Side-chain swaps in a nanobody against a Methylobacterium DUF6894 protein

The target is a DUF6894 domain-containing protein from Methylobacterium, possibly represented here by a single domain. Its site spans several strands and adjoining loops, mixing hydrophobic and charged side chains.

Target sequence: MPVERYRFHCTDGEHAVIDRTGRWVRNPELIWSHAERVAREVMDSCGSQLDWSEWIVDIHDSKGRRAGMLNFTDVRDERQAA

Starting nanobody (VHH): QVQLVESGGGLVQAGGSLRLSCAASGSVSNILMMGWYRQAPGKQRELVATITDNGYTRYADSVKGRFTISRDNAKNTVYLQMNSLKPEDTAVYYCRHNQWVGSRIRSYWGQGTQVTVSS

The predicted pose of the binder on its target:
């Protein structure tokens, strides 16, 4: 059965971290947990102390249509929660 | 090419209300967010409120609880309801529209509408 490839682009409206690889997802409900992981990876890679308050993950399906959006401010810091 | 048409500014007494509108037209596609910024004389332009395509809102601390951003589902139009206005809200208010164009984000700005709050 074919899975669908989603792209998880991060942006504050001026700057972008483009997902050039994408992620193959069988269950569409899992796009949200992957978006959270992508947001954490971007913050960890670029500097977690930077102001991320305007950043979102813009989720696109295989046809380039928006499948969802996730605010970085809604992403829980797993290290802090533990 | 996207054109933004702003309306609703004017003169109002402190404590009053105004509603700003901004309609986007032209090559509108893959809208990321729309919002309002303001610039008072001698100050830098500052964020007032934004709303993403899926409805997430953000506000400057100075306007929380007094201003509400909203969107008309059908019209690519964003509104700013401004209540309990204060003289310090006096500024030119600018609409901003961000969208994807290919793999790049493009920003478009309105020409601004004056809001003046008298004491």
């Amino acid at each position: 059965m074919p899975v669908e490839r989603y792209r998880f682009h991060c942006t504050d409206g001026e700057h972008a971290v483009i997902d050039r690889t994408g992620r193959w997802v069988r269950n569409p409900e899992l796009i949200w947990s992957h978006a959270e992981r992508v947001a954490r990876e971007v913050m960890d890679s670029c500097g977690s102390q930077l102001d991320w308050s305007e950043w979102i993950v813009d989720i696109h399906d295989s046809k380039g249509r928006r499948a969802g959006m996730l605010n970085f401010t809604d992403v829980r810091d797993e290290r802090q929660a533990a | 090419q996207v054109q933004l048409v702003e309306s609703g500014g004017g003169l109002v007494q402190a404590g009053g209300s105004l509603r700003l509108s901004c309609a986007a037209s032209g090559s509108v596609s893959n809208i990321l967010m729309m919002g309002w910024y303001r610039q008072a004389p001698g100050k830098q332009r500052e964020l007032v409120a934004t709303i993403t395509d899926n409805g997430y809102t953000r506000y400057a601390d100075s306007v929380k609880g007094r201003f509400t951003i909203s969107r008309d589902n059908a019209k690519n139009t964003v509104y700013l309801q401004m209540n309990s206005l204060k003289p310090e809200d006096t500024a030119v208010y600018y609409c901003r529209h961000n969208q994807w164009v290919g793999s790049r984000i493009r920003s478009y700005w309105g020409q601004g509408t004056q809001v003046t709050v008298s004491s």

All structures and outcomes below come from prediction, and none has been measured. Numbering is sequential along each chain, and residues belong to the nanobody unless assigned to the target.

Initially, L32 in CDR1 rests on the target's strands, CDR2 lies along target R66, M69 and N71, and W100 in CDR3 meets target H9, A16, I18, D58 and H60. Each variant is compared with its parent, the best design so far.

1. L32->F/M33->F/N98->I alters a leucine lying against target T11, I56 and D58, a methionine grazing target D12 and G13, and an asparagine on target G13. The combination is computed to be strongly unfavorable. No reliable pose emerges, perhaps because the two rings crowd the interface.

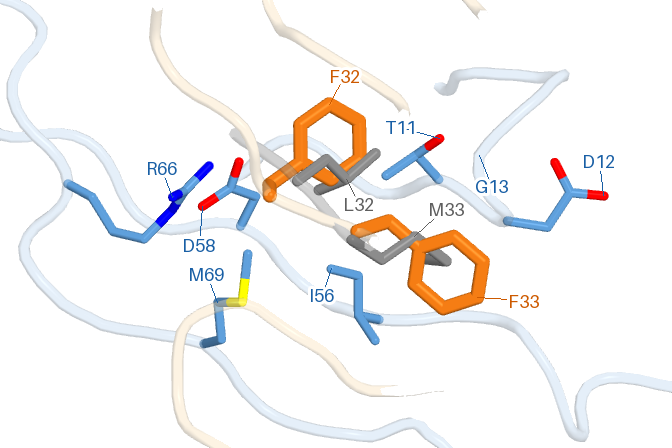
L32->F/M33->F is shown near target T11, G13 and I56, with old side chains gray, new ones orange and target residues blue. In every panel, a dashed line is a polar contact in that particular model; the text counts only contacts that most of the models share.

2. In I31->L/R58->S/R96->E, the outgoing isoleucine hydrogen-bonds through its backbone to target R66, R58 contacts target S53 and E54, and R96 forms a salt bridge with target E14. This variant is computed to be highly unfavorable. Its placement is uncertain, and repulsion between E96 and target E14 is one plausible cause.

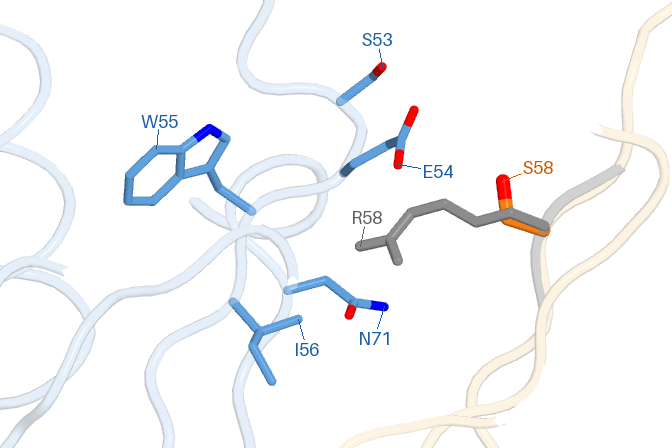
R58->S is shown beside target S53 and E54.

3. T52->I/Y56->R/R58->I changes CDR2, where T52 brushes target I56 and M69, Y56 rests on target N71, and R58 meets target S53 and E54. The computed effect is neutral, so the parent stays. In a different pose, I52 lies against target R66, G68 and M69, R56 hydrogen-bonds to the backbone of target A67, and I58 reaches target W32. These contacts may offset those lost.

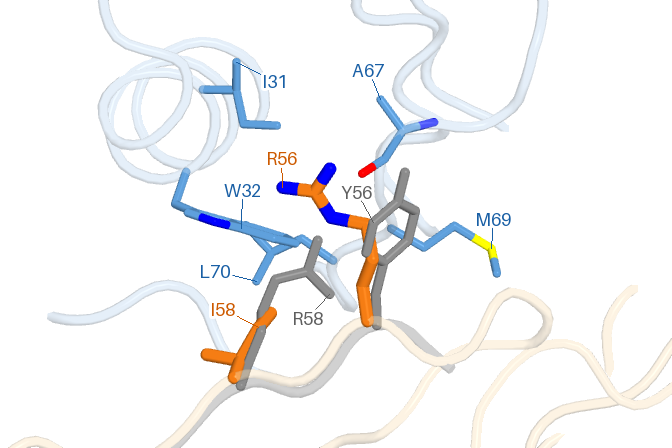
Y56->R/R58->I appears with target W32, A67 and M69.

4. L32->F/T52->V/N98->T replaces the leucine on target T11, I56 and D58, the threonine near target I56 and M69, and the asparagine on target G13. Together the swaps are computed to be very unfavorable. The model cannot place this nanobody with confidence. Phenylalanine may fit poorly at position 32, although its effect is not isolated.

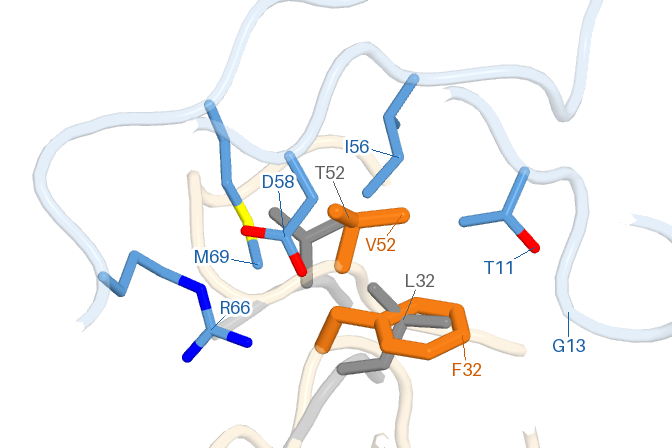
L32->F/T52->V is drawn with target T11, I56, D58 and M69.

5. Y56->F removes the hydroxyl from the tyrosine resting on target N71. The swap is computed to be neutral and is not kept. Phenylalanine makes the same contact, suggesting that the hydroxyl adds little.

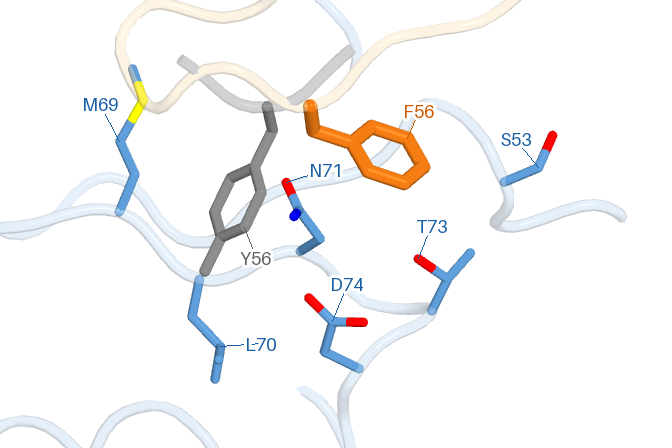
Y56->F is shown beside target N71.

6. Y56->K/R58->N/R96->N exchanges the ring on target N71, the arginine at target S53 and E54, and the arginine paired with target E14. The result is computed to be strongly unfavorable, with no dependable pose. Short, uncharged asparagines probably cannot replace arginines reaching toward acidic loops.

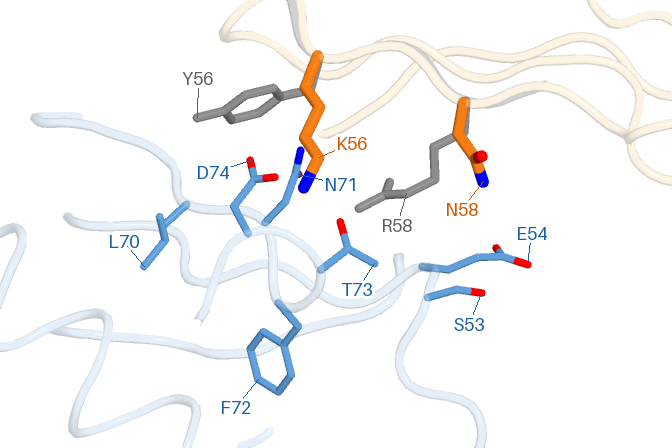
Y56->K/R58->N appears near target S53, E54 and N71.

7. L32->I/D53->Y/R96->N reshapes the side chain on target T11, I56 and D58 and replaces the salt-bridge partners of target R66 and E14. This set is computed to be highly unfavorable. The complex is poorly defined, possibly because both charge pairs are gone.

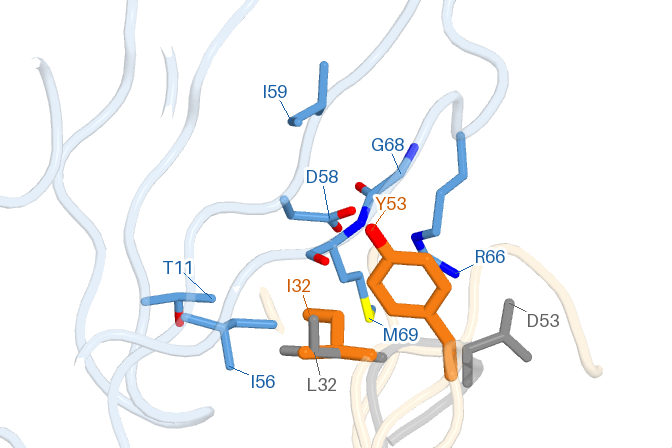
L32->I/D53->Y is drawn with target I56, D58, R66 and M69.

8. Y56->P puts proline in place of the tyrosine against target N71. The swap is computed to be unfavorable and leaves the pose uncertain. Proline restricts the backbone and lacks an amide hydrogen, so it may distort CDR2.

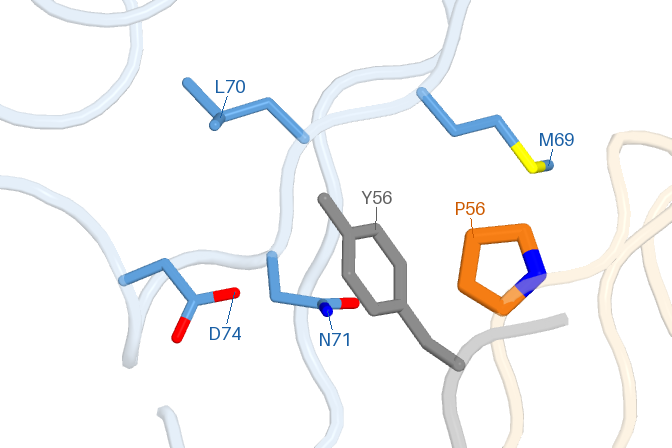
Y56->P is shown near target M69, L70 and N71.

9. In N54->Y/R58->Y/N98->L, the original N54 touches target M69 and hydrogen-bonds to its backbone, R58 meets target S53 and E54, and N98 sits on target G13. The variant is computed to be very unfavorable. Without a trustworthy pose, no contacts are available to show which swap is responsible.

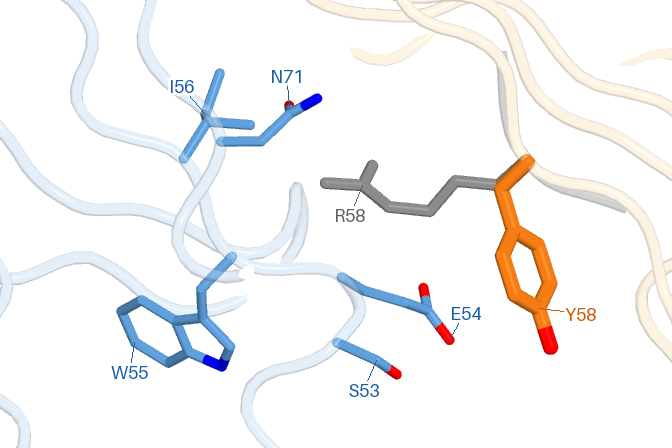
R58->Y appears beside target S53, E54 and W55.

10. S103->Y enlarges a CDR3 serine that only grazes target I18. It is computed to be favorable, and the variant becomes the parent. Y103 lies against target H9 and I18, and W100 gains target T11, while R58 and N98 lose their packing against target S53 and G13, respectively. The ring probably covers surface that serine is too small to reach.

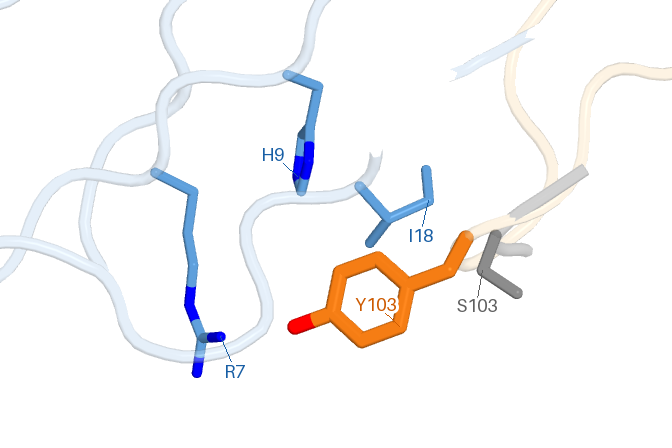
S103->Y is drawn with target R7, H9 and I18.

11. N54->L substitutes a similarly sized hydrophobic residue for the asparagine touching target M69. Computed to be unfavorable, the swap is dropped. Leucine contacts target R66 and G68 as well as M69, so the contacts alone do not explain the result.

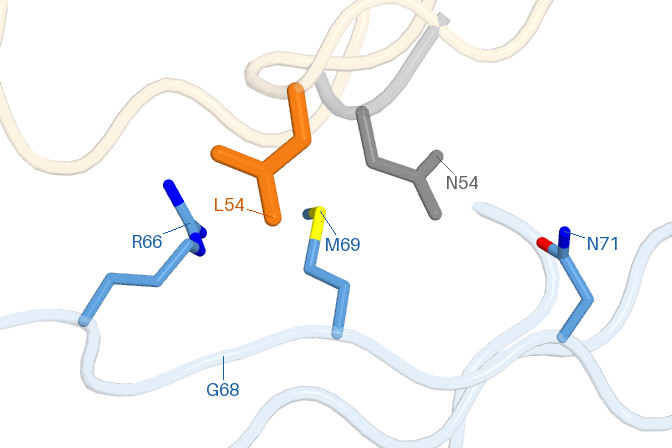
N54->L is shown beside target R66, G68 and M69.

12. T52->Q lengthens a polar side chain in marginal contact with target M69. This swap is computed to be strongly favorable and is carried forward. Q52 hydrogen-bonds to the backbones of target D12 and E54 and leans on the latter. Elsewhere, N30 gains a hydrogen bond to the backbone of target R66, L32 trades target T11 for G13, and Y56 gains target S53, while D53 and N54 lose some packing. Glutamine's reach probably lets its amide find partners unavailable to threonine.

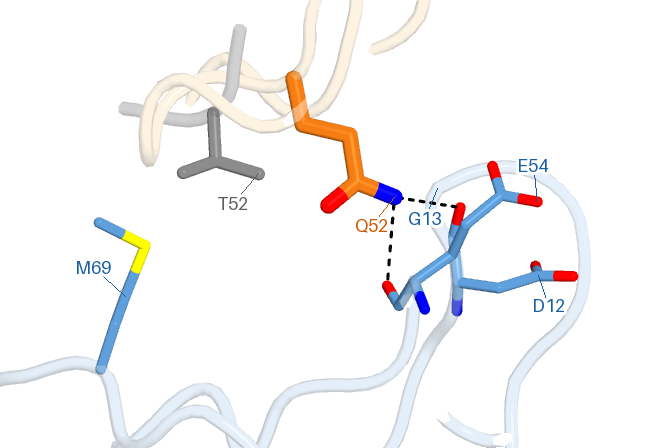
T52->Q appears with target D12, G13, E54 and M69.

13. Y56->K replaces a tyrosine that now hydrogen-bonds to target S53 and rests against target S53 and E54. The change is computed to be neutral, leaving the parent in place. Lysine still touches target S53 and bonds to its backbone, while I105 gains target G13 and Q52 loses its packing against target E54. A ring seems unnecessary here.

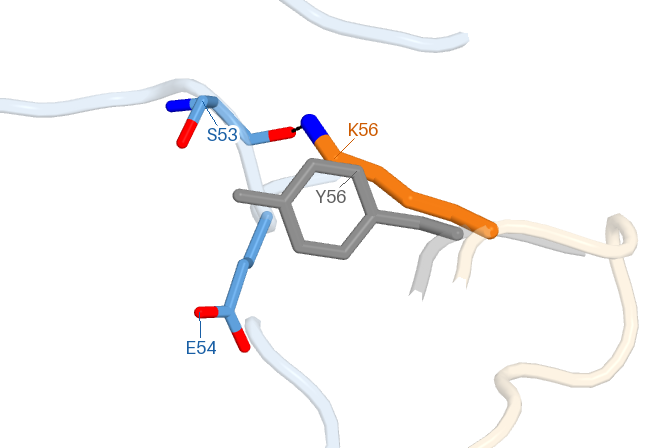
Y56->K is drawn beside target S53 and E54.

14. N54->L/N98->S/I105->Y alters two asparagines, hydrogen-bonded respectively to target N71 and the backbone of target G13, and an isoleucine on target E14. The trio is computed to be favorable and gives the new parent. The pose shifts, with Y105 spreading over target H9, T11, G13, A16, I18 and D58 and hydrogen-bonding to that aspartate. S98 keeps the bond to target G13, L54 covers target R66, G68 and M69, and L32 returns to target T11, I56 and D58, while N30 loses its bonds to the target backbone. Tyrosine's ring and hydroxyl plausibly suit this mixed surface, but no single swap can be credited.

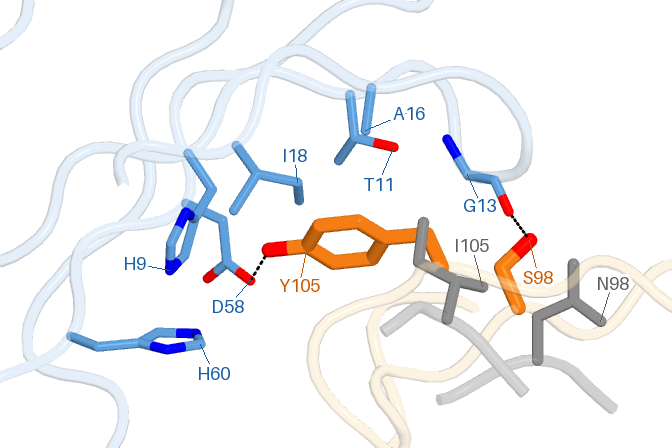
N98->S/I105->Y is shown with target H9, T11, G13, I18 and D58.

15. In L32->F/R58->H/S107->G, the leucine starts against target T11, I56, D58 and M69, while R58 hydrogen-bonds to target T73 and S107 to the backbone of target G13. The outcome is computed to be strongly unfavorable. F32 trades target M69 for R66, H58 bonds to the backbone of target S53, and G107 scarcely reaches target G13. Although R96 gains a salt bridge with target E14, I31 loses its bond to target R66 and D53 its packing there. The ring may disturb that arginine, and the other lost hydrogen bonds may also contribute.

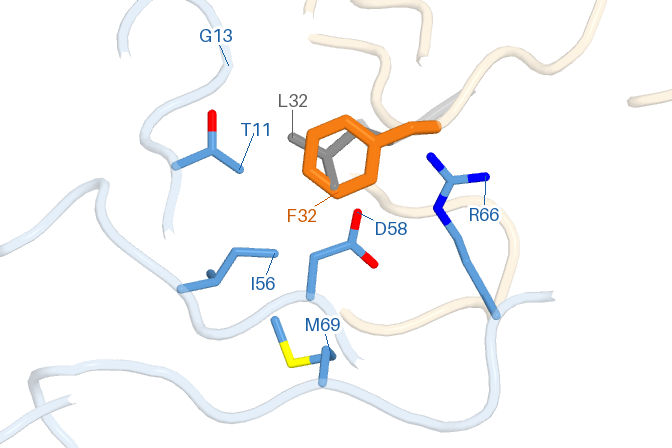
L32->F appears among target T11, I56, D58 and R66.

16. Y56->F takes the hydroxyl off a tyrosine that again lies on target N71. The effect is computed to be neutral, and tyrosine is retained. The contact persists, so the hydroxyl seems dispensable in this parent too.

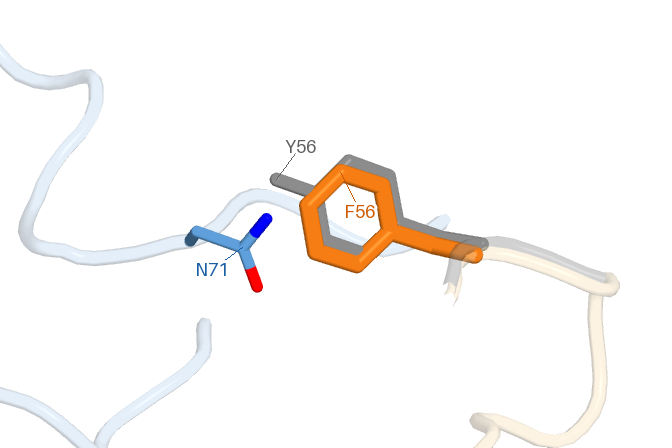
Y56->F is drawn next to target N71.

17. I31->L/L54->K/S107->R changes the residue whose backbone bonds to target R66, the leucine on target R66, G68 and M69, and the serine bonded to target G13. These swaps are computed to be highly unfavorable, and no convincing pose results. Lysine may repel target R66, and arginine may be too large beside the target's G13 loop.

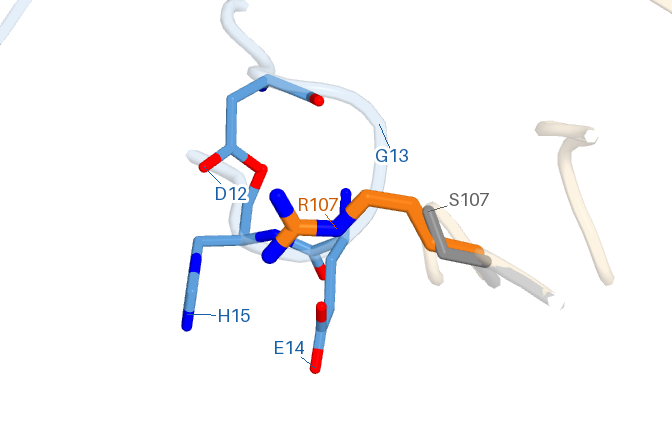
S107->R is shown near target D12, G13, E14 and H15.

The best design is variant 14, which carries T52->Q/N54->L/N98->S/S103->Y/I105->Y. Relative to the start, this combination is computed to be strongly favorable, and its interface is predicted with confidence.

Final sequence: QVQLVESGGGLVQAGGSLRLSCAASGSVSNILMMGWYRQAPGKQRELVATIQDLGYTRYADSVKGRFTISRDNAKNTVYLQMNSLKPEDTAVYYCRHSQWVGYRYRSYWGQGTQVTVSS

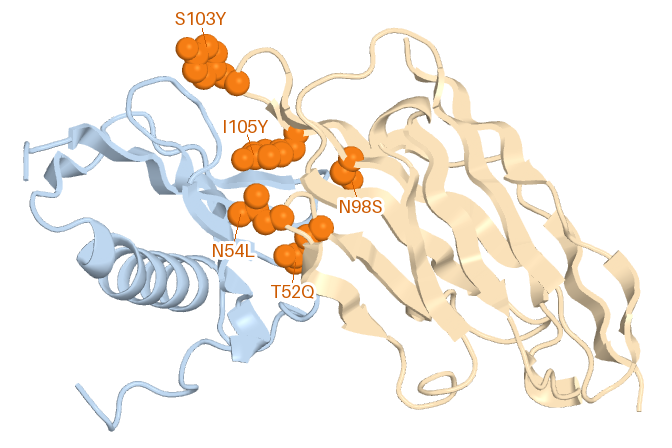
The final complex shows the target in pale blue and the nanobody in pale orange, with side chains that differ from the start as orange spheres.

Against this target, the predictions favor an aromatic CDR3, with W100 and Y105 covering the surface around target H9 and I18 and the tyrosine hydroxyl meeting target D58. The clearest single-swap evidence supports tyrosine at 103, although it makes no notable contact in the final pose, and the long, polar glutamine at 52, which ends up against target M69 and bonded to target N71. The modelled interface also rests on L32 against the strands, D53 and the I31 backbone at target R66, and small serines at 98 and 107 bonded to target G13. R96 finishes in a salt bridge with target E54, which framework Y37 and L47 also touch. Leucine at 54 is accepted only in combination, whereas position 56 tolerates tyrosine, phenylalanine or lysine.

The predictions disfavor proline at 56. They also argue against replacing L32 or S107 and against removing or reversing the charge at 96 or removing it at 53, although these cautions come only from variants with several swaps.